The starting design is a nanobody that sits against a helical face of a phage protein from Streptococcus suis, touching it with all three CDR loops and part of its framework. Every structure and outcome here comes from computational prediction, so real binding may differ.

Target sequence: MKVLLYIVNALRRLNDRFEAKIEARNQYFKEVMKEFGELYDRGRAGELKLPENTLTKFAKTRNIKQVEKLNHQIKEMNGL

Starting nanobody: EVQLVESGGGLVQAGGSLRLSCVASGITISSNWMAWYRQPPGNERDWVATIYRGTTFYADSVKGRFTVSRDNAKNTLYLQMNSLEPEDTATYYCWDYNNDIWGQGTLVTVSS

The predicted pose of the binder on its target:
């Protein structure tokens, strides 16, 4: 019985770490997309410059890190 | 509960039209980057179209034939598909970029 309780508690701790990693990844994803939307909106309003191929680059991204790189590129173009 | 539910798929003859719907619940999609993807049988998902506010953007293979739109009052994304070809046969998925949430898909079969 004590060994089983130890195993169950160890599995619970592992599950909690997994859930925390999922939540952190989800938050990171939302923050990157929020920033991309804000940069794009400012570019459309004439407040900053966007790369000519911004939407093409966005459409070709395969993961959120590539969107983050696009955000970085836009910010560097504009001295941000 | 947060979900996207696609509907409107079915069997259609080449040259025909269909309108797909994607109803969102538990989230508001009006200010989000939203997309349609499709997965042909035995293949990977391919991007079809994206909408963000008043901007729409399409894959080359569907330009001029497909139109993405949304109805904010109904919290619904649409894909109008015209001049359908057998190569458009696929399961169609809507995706909310901002929340990284996919719908279950709706099957479109285009017969020659």
């Amino acid at each position: 019985m004590k060994v089983l309780l130890y195993i169950v508690n160890a599995l619970r701790r592992l599950n909690d770490r997994f859930e925390a990693k999922i939540e952190a990844r989800n938050q990171y994803f939302k923050e990157v997309m929020k920033e991309f939307g804000e940069l794009y909106d400012r570019g459309r309003a004439g407040e900053l410059k966007l790369p000519e191929n911004t939407l093409t680059k966005f459409a070709k991204t395969r993961n959120i890190k590539q969107v983050e790189k696009l955000n970085h590129q836009i910010k560097e173009m504009n001295g941000l | 509960e947060v979900q996207l539910v696609e509907s409107g798929g079915g069997l259609v003859q080449a040259g025909g039209s269909l309108r797909l719907s994607c109803v969102a619940s538990g989230i508001t999609i009006s200010s989000n980057w939203m997309a349609w993807y499709r997965q042909p049988p035995g293949n990977e998902r391919d991007w079809v179209a994206t909408i963000y506010r008043g901007t729409t953007f399409y894959a080359d293979s569907v330009k001029g034939r497909f139109t993405v739109s949304r109805d904010n009052a109904k919290n619904t994304l649409y894909l109008q598909m015209n001049s359908l070809e057998p190569e458009d046969t696929a399961t169609y998925y809507c995706w909310d970029y901002n929340n990284d949430i996919w719908g279950q898909g709706t099957l479109v079969t285009v017969s020659s």

Residues are numbered sequentially along each chain, not by an antibody scheme. In CDR1, Trp33 rests among hydrophobic and aromatic target side chains. CDR2 makes polar contacts with target Tyr40 and Asp41, CDR3 reaches target Arg25, Phe29, Met33 and Phe58, and framework Trp47 leans on target Ala59. Each candidate is made from, and compared with, the best design so far, called the incumbent.

## N98G

Asn98 in CDR3 only grazes target Phe29, Lys30 and Met33. What happens when N98G removes its side chain?

Predicted binding is reduced, and the nanobody can no longer be placed with confidence. Such light contacts hardly explain this, though glycine may make the loop too flexible.

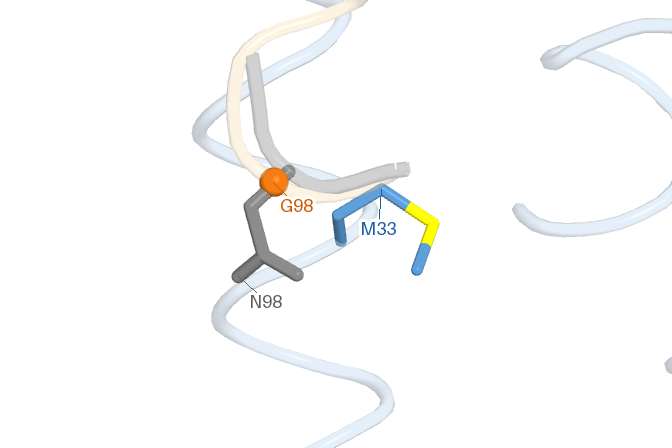
N98G near target Met33, with the old side chain in gray, the new residue in orange and the target in blue. Throughout, dashed lines are the polar contacts of just the one model drawn; the description keeps to bonds found in a majority of the models.

## F57R

Phe57 in CDR2 lies against target Leu55 and Ala59. How does the long, charged side chain of F57R fare there?

The substitution is predicted to be deleterious. No dependable binding geometry emerges, plausibly because these nonpolar neighbours offer a charge nothing in return for the water it loses.

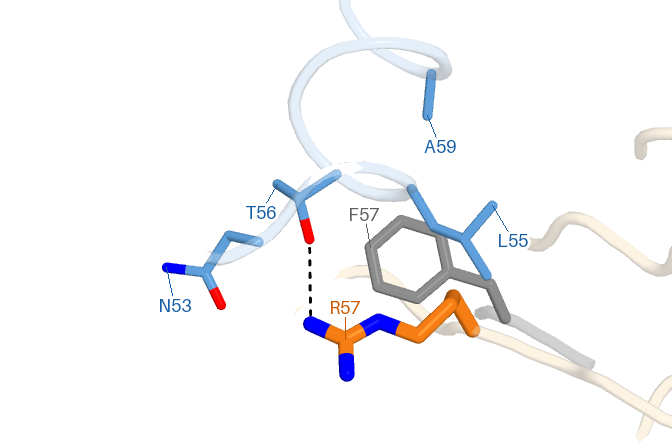
F57R beside target Asn53, Leu55, Thr56 and Ala59.

## F57G

And if F57G simply takes away the ring that covers target Leu55 and Ala59?

Again predicted binding is reduced. Gly57 keeps no consistent contact with the target, which suggests that some nonpolar side chain is useful here, or that glycine loosens CDR2.

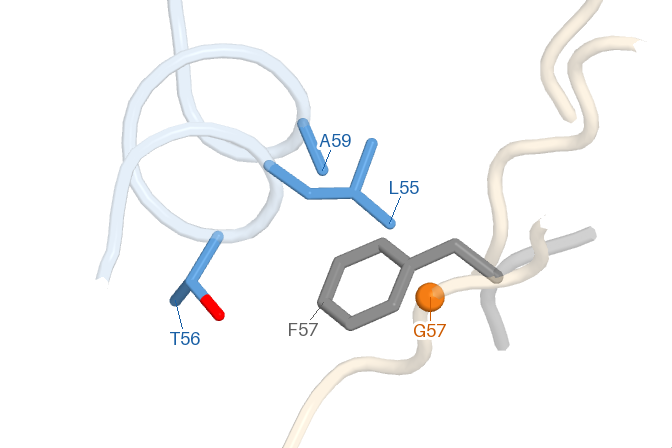
F57G beside target Leu55, Thr56 and Ala59.

## T55R

The binder's Thr55, also in CDR2, forms a hydrogen bond with target Tyr40. What does the greater reach of T55R bring?

It brings a large reduction in predicted binding and leaves the complex uncertain. Arginine probably cannot reproduce the close hydrogen bond of a compact hydroxyl side chain, and it may be repelled by target Arg44.

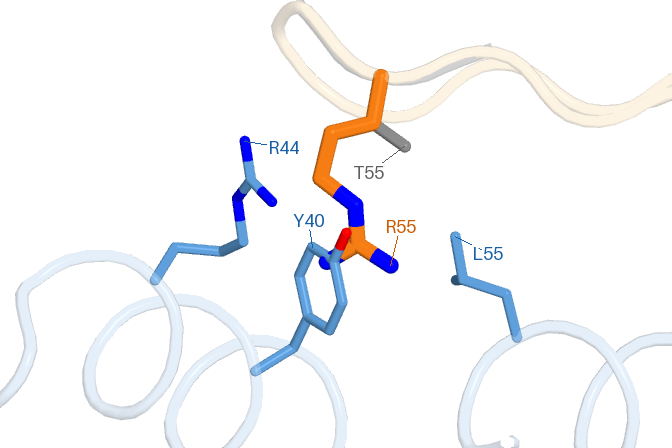
T55R overlaid on the incumbent's pose, with target Tyr40, Arg44 and Leu55.

## R53F and F57W

In CDR2, Arg53 forms a salt bridge with target Asp41, while Phe57 touches target Leu55 and Ala59. What follows when R53F and F57W add aromatic surface together?

Predicted binding is sharply reduced, with no reliable placement on the target. Losing the salt bridge is a likely cause, but the bulkier tryptophan could contribute, and this candidate cannot separate the two.

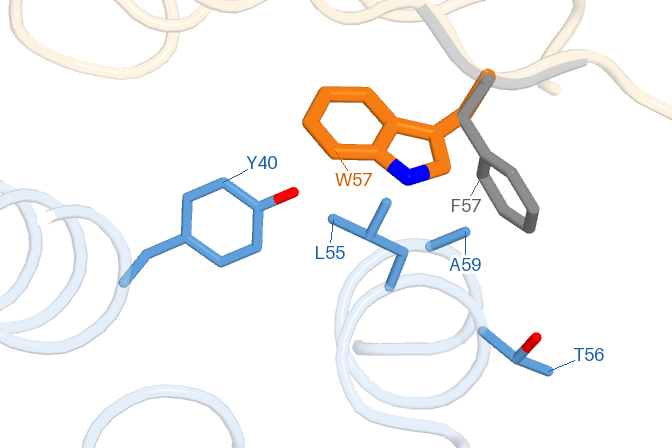
F57W overlaid on the incumbent's pose, with target Tyr40, Leu55, Thr56 and Ala59.

## T55S and N98F

T55S trims the threonine bonded to target Tyr40, and N98F puts a ring where asparagine brushes target Phe29, Lys30 and Met33. How does the pair compare with the incumbent?

The pair is predicted to be deleterious. Its contacts are too uncertain to read, so the cost could lie in the missing methyl group, the added ring or both.

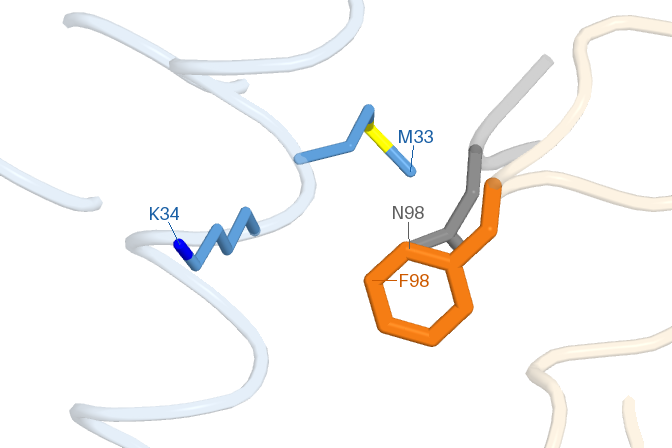
N98F near target Met33 and Lys34.

## W33Y

The binder's Trp33 nestles among target Met33, Phe36, Tyr40, Leu55 and Phe58. What comes of exchanging one aromatic for another with W33Y?

Predicted binding is greatly reduced, and the nanobody finds no convincing position. One possibility is that tyrosine pushes its hydroxyl into a largely nonpolar patch without a hydrogen-bonding partner.

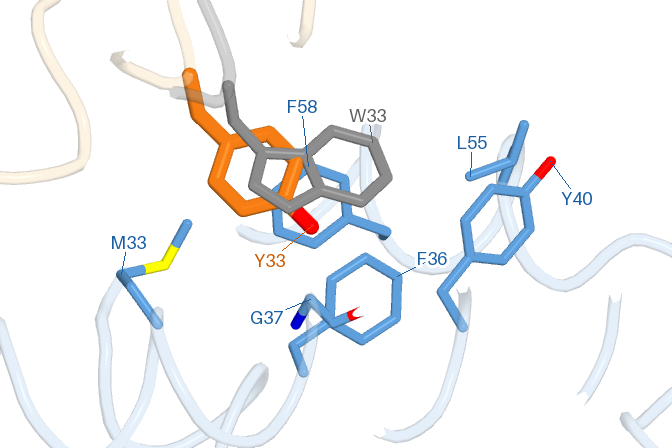
W33Y among target Met33, Phe36, Gly37, Tyr40, Leu55 and Phe58.

## N99V

Asn99 in CDR3 makes only glancing contact with target Lys30. Does the nonpolar side chain of N99V make a difference?

It does: the substitution is predicted to be deleterious, and the binding geometry becomes doubtful. The old contact explains little, but branched valine may disfavor a turn that asparagine allows.

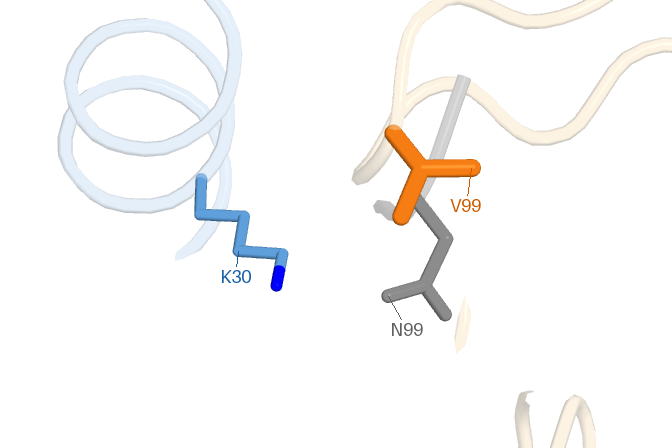
N99V near target Lys30.

## Y97F and D100P

In CDR3, Tyr97 presses against target Met33 and Phe58, while Asp100 touches target Phe29 and forms a salt bridge with target Arg25. What do Y97F and D100P do together?

They reduce predicted binding, and no trustworthy complex results. Proline may distort the loop, or the tyrosine hydroxyl may matter, but neither substitution is tested alone. The starting design remains the incumbent.

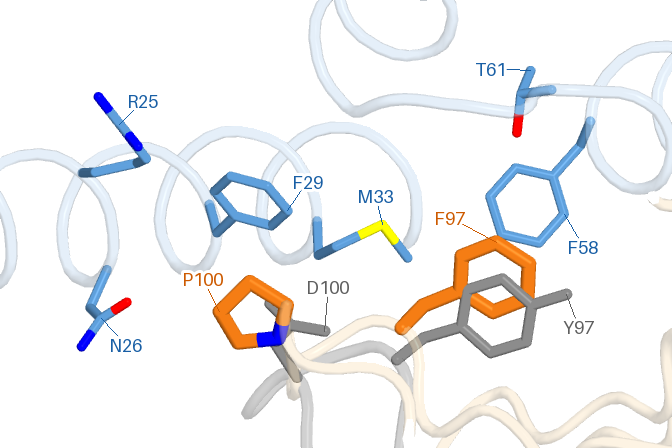
Y97F and D100P with target Arg25, Asn26, Phe29, Met33, Phe58 and Thr61.

## D100E

D100E keeps the negative charge that pairs with target Arg25 and lengthens the side chain beside target Phe29. What is an extra methylene group worth?

Predicted binding is improved, and this candidate becomes the incumbent. Glu100 still rests on target Phe29, but the salt bridge is gone. That ion pair therefore seems dispensable, and a longer side chain may simply fit the ring better, though the contacts do not establish why.

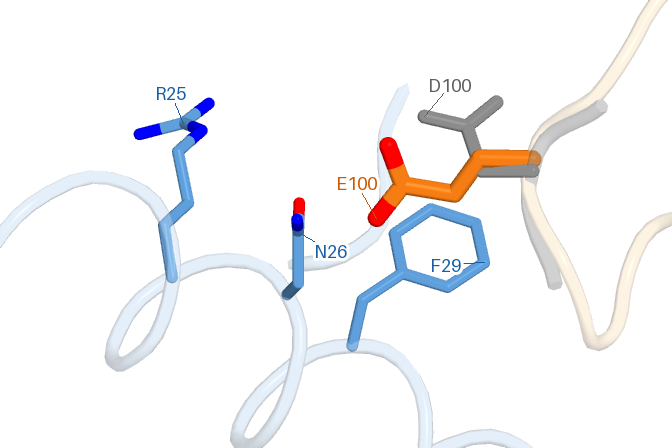
D100E beside target Arg25, Asn26 and Phe29.

## R53E

With Glu100 carried forward, the binder's Arg53 still pairs with target Asp41. What happens when R53E reverses its charge?

The reversal is predicted to be strongly deleterious, leaving the nanobody without a well-defined position. An attraction has probably become a repulsion between carboxylates. This also fits the earlier result for R53F with F57W, which removes the same positive charge.

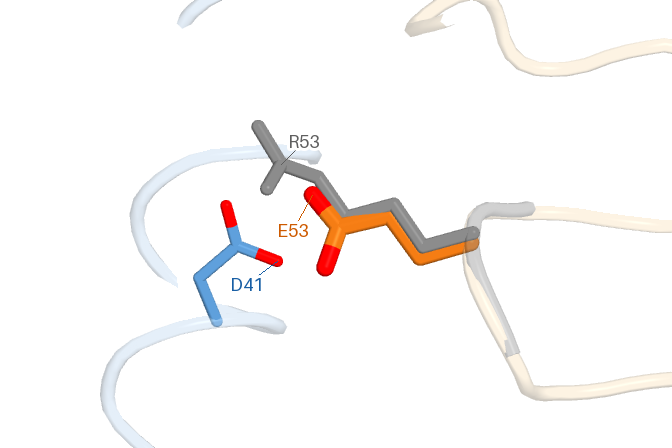
R53E overlaid on the incumbent's pose, with target Asp41.

## Y52W

Tyr52 in CDR2 lies against target Tyr40 and Asp41 and hydrogen bonds to the latter. How does the larger ring system of Y52W suit this spot?

A large reduction in predicted binding follows, and the arrangement of the complex is unresolved. Tryptophan can also donate a hydrogen bond, but its shape probably keeps it from doing so where the tyrosine does.

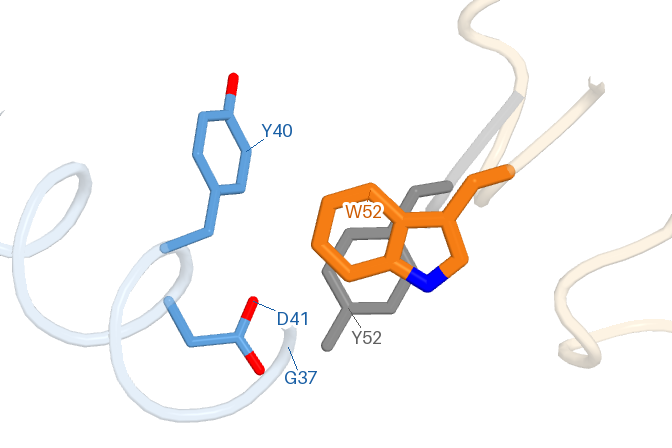
Y52W beside target Gly37, Tyr40 and Asp41.

## T55R with Glu100 in place

The incumbent's Thr55 both touches target Tyr40 and hydrogen bonds to it. Does T55R behave differently now that CDR3 has changed?

No, predicted binding is again greatly reduced, with no credible placement. The repeat points to a local problem of size or charge that Glu100 does not relieve.

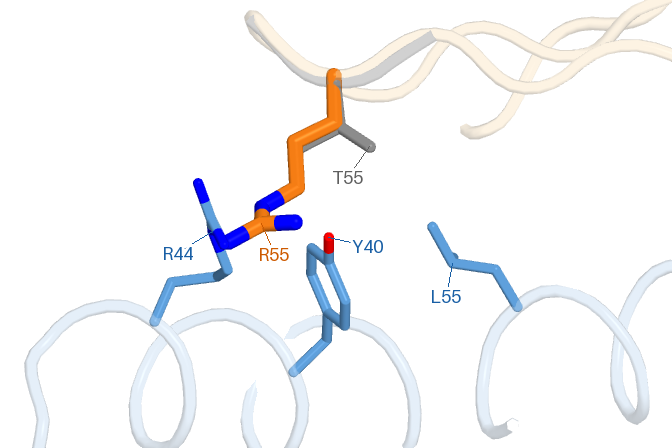
T55R superimposed on the incumbent's pose, with target Tyr40, Arg44 and Leu55.

## E100R

The binder's Glu100 sits against target Phe29. What does a switch from negative to positive, E100R, do here?

It is predicted to be beneficial, so Arg100 passes into the incumbent. The arginine keeps the contact with target Phe29 and also reaches target Ile64. The progression from aspartate through glutamate to arginine suggests that length and packing count for more here than pairing with target Arg25.

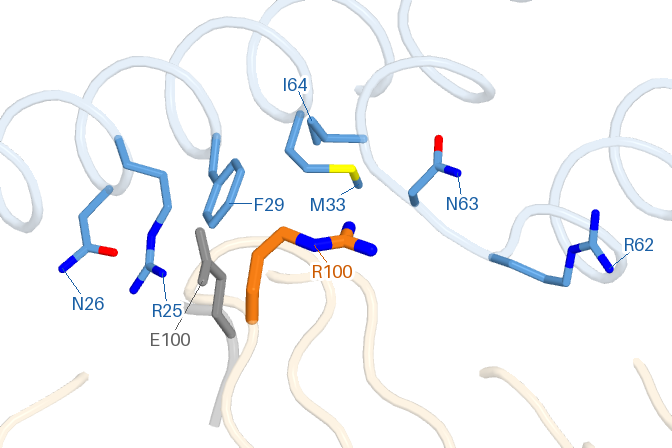
E100R with target Arg25, Asn26, Phe29, Met33, Arg62, Asn63 and Ile64.

## T55S

The binder's Thr55 now hydrogen bonds to target Tyr40 and Arg44 and fits against target Tyr40 and Leu55. What does T55S do alone, keeping the hydroxyl and dropping the methyl?

Predicted binding is reduced. Ser55 holds on to target Tyr40 but loses Arg44 and Leu55. Elsewhere, binder Phe57 leaves target Thr56, while binder Trp47 gains contact with target Lys60 and a hydrogen bond to the backbone of target Ala59. The methyl probably both supplies packing and orients the hydroxyl.

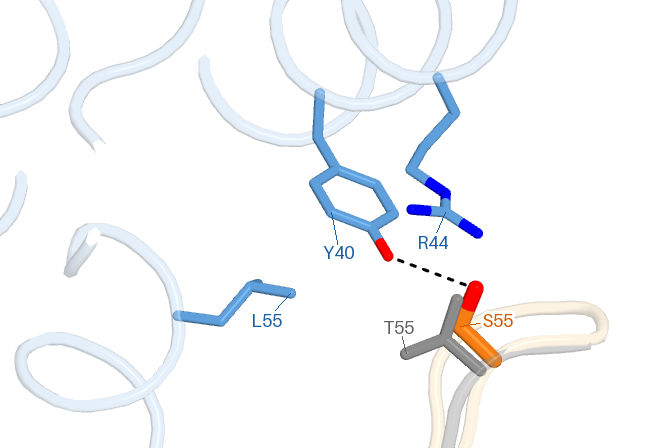
T55S beside target Tyr40, Arg44 and Leu55.

## W33F and F57A

Binder Trp33 contacts target Met33, Phe36, Tyr40, Leu55 and Phe58, and binder Phe57 covers target Leu55, Thr56 and Ala59. What if W33F and F57A shrink both at once?

Together they improve predicted binding, and both join the incumbent. Phe33 meets target Phe36, Gly37, Leu55 and Phe58, while Ala57 retains target Leu55 and Thr56. Binder Trp47 gains target Thr56 and Lys60, and binder Thr50 gains target Leu55, whereas binder Tyr97 and Asn98 lose target Met33.

The smaller side chains may let the nanobody settle closer around target Leu55. Phenylalanine lacks the hydroxyl of the earlier tyrosine, and alanine keeps a methyl that glycine lacks, but neither substitution can be credited separately.

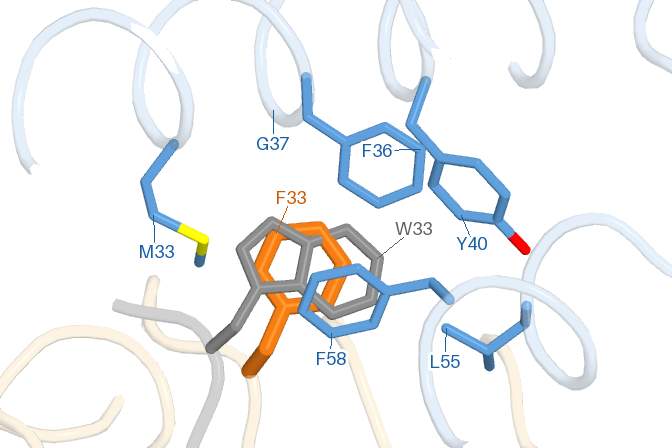
W33F among target Met33, Phe36, Gly37, Tyr40, Leu55 and Phe58.

## T56N and N98T

The binder's Thr56 skims target Leu55, and its Asn98 skims target Phe29 and Met33. What results when T56N and N98T swap these small polar side chains?

The swap is predicted to be deleterious, so the incumbent stays. Asn56 still brushes target Leu55, and Thr98 brushes only target Met33. Binder Tyr52 and Arg53 both lose contact with target Arg44, hinting at a shift of CDR2 that either substitution could cause.

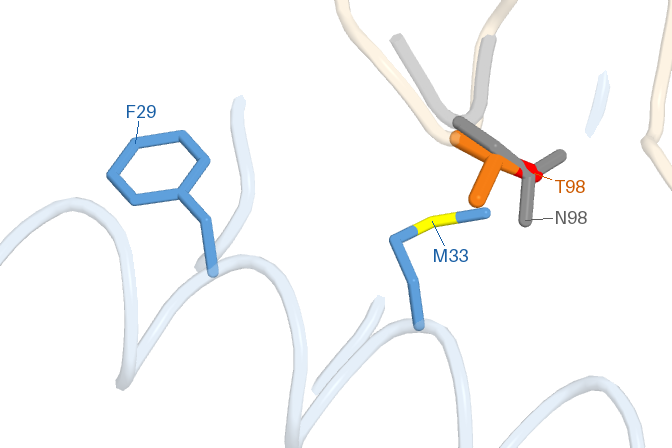
N98T near target Phe29 and Met33.

## The resulting design

The best design overall carries W33F, F57A and D100R, the last reached by way of glutamate. Its predicted binding is greatly improved over the start, and its interface is modelled with confidence.

Final nanobody: EVQLVESGGGLVQAGGSLRLSCVASGITISSNFMAWYRQPPGNERDWVATIYRGTTAYADSVKGRFTVSRDNAKNTLYLQMNSLEPEDTATYYCWDYNNRIWGQGTLVTVSS

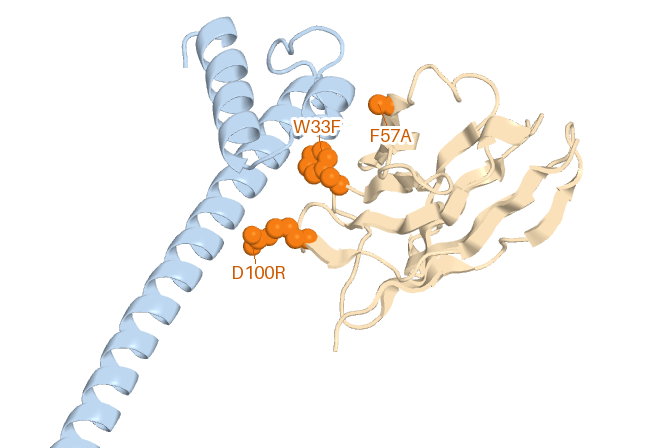
The whole final complex, with the target in pale blue, the binder in pale orange and the side chains changed by W33F, F57A and D100R as orange spheres.

What, then, does this target want from a binder? The predictions favor a precise polar fit in CDR2: Tyr52 hydrogen bonding to target Asp41, Arg53 forming a salt bridge with that same aspartate despite the like charge of nearby target Arg44, and Thr55 hydrogen bonding to target Tyr40.

Alongside this, they favor nonpolar packing. Binder Phe33, in combination with a small Ala57, covers the patch around target Phe36, Leu55 and Phe58, supported by binder Trp47, Thr50 and Tyr97 around target Ala59. At binder position 100 they prefer a long side chain, with arginine finally lying on target Phe29 and hydrogen bonding to target Asn26.

On the binder, the predictions disfavor tryptophan at 52, an acid at 53, arginine or serine at 55, tyrosine at 33, and arginine or glycine at 57. They also favor keeping Asn98 and Asn99, a reminder that a residue with little target contact is not necessarily free to change.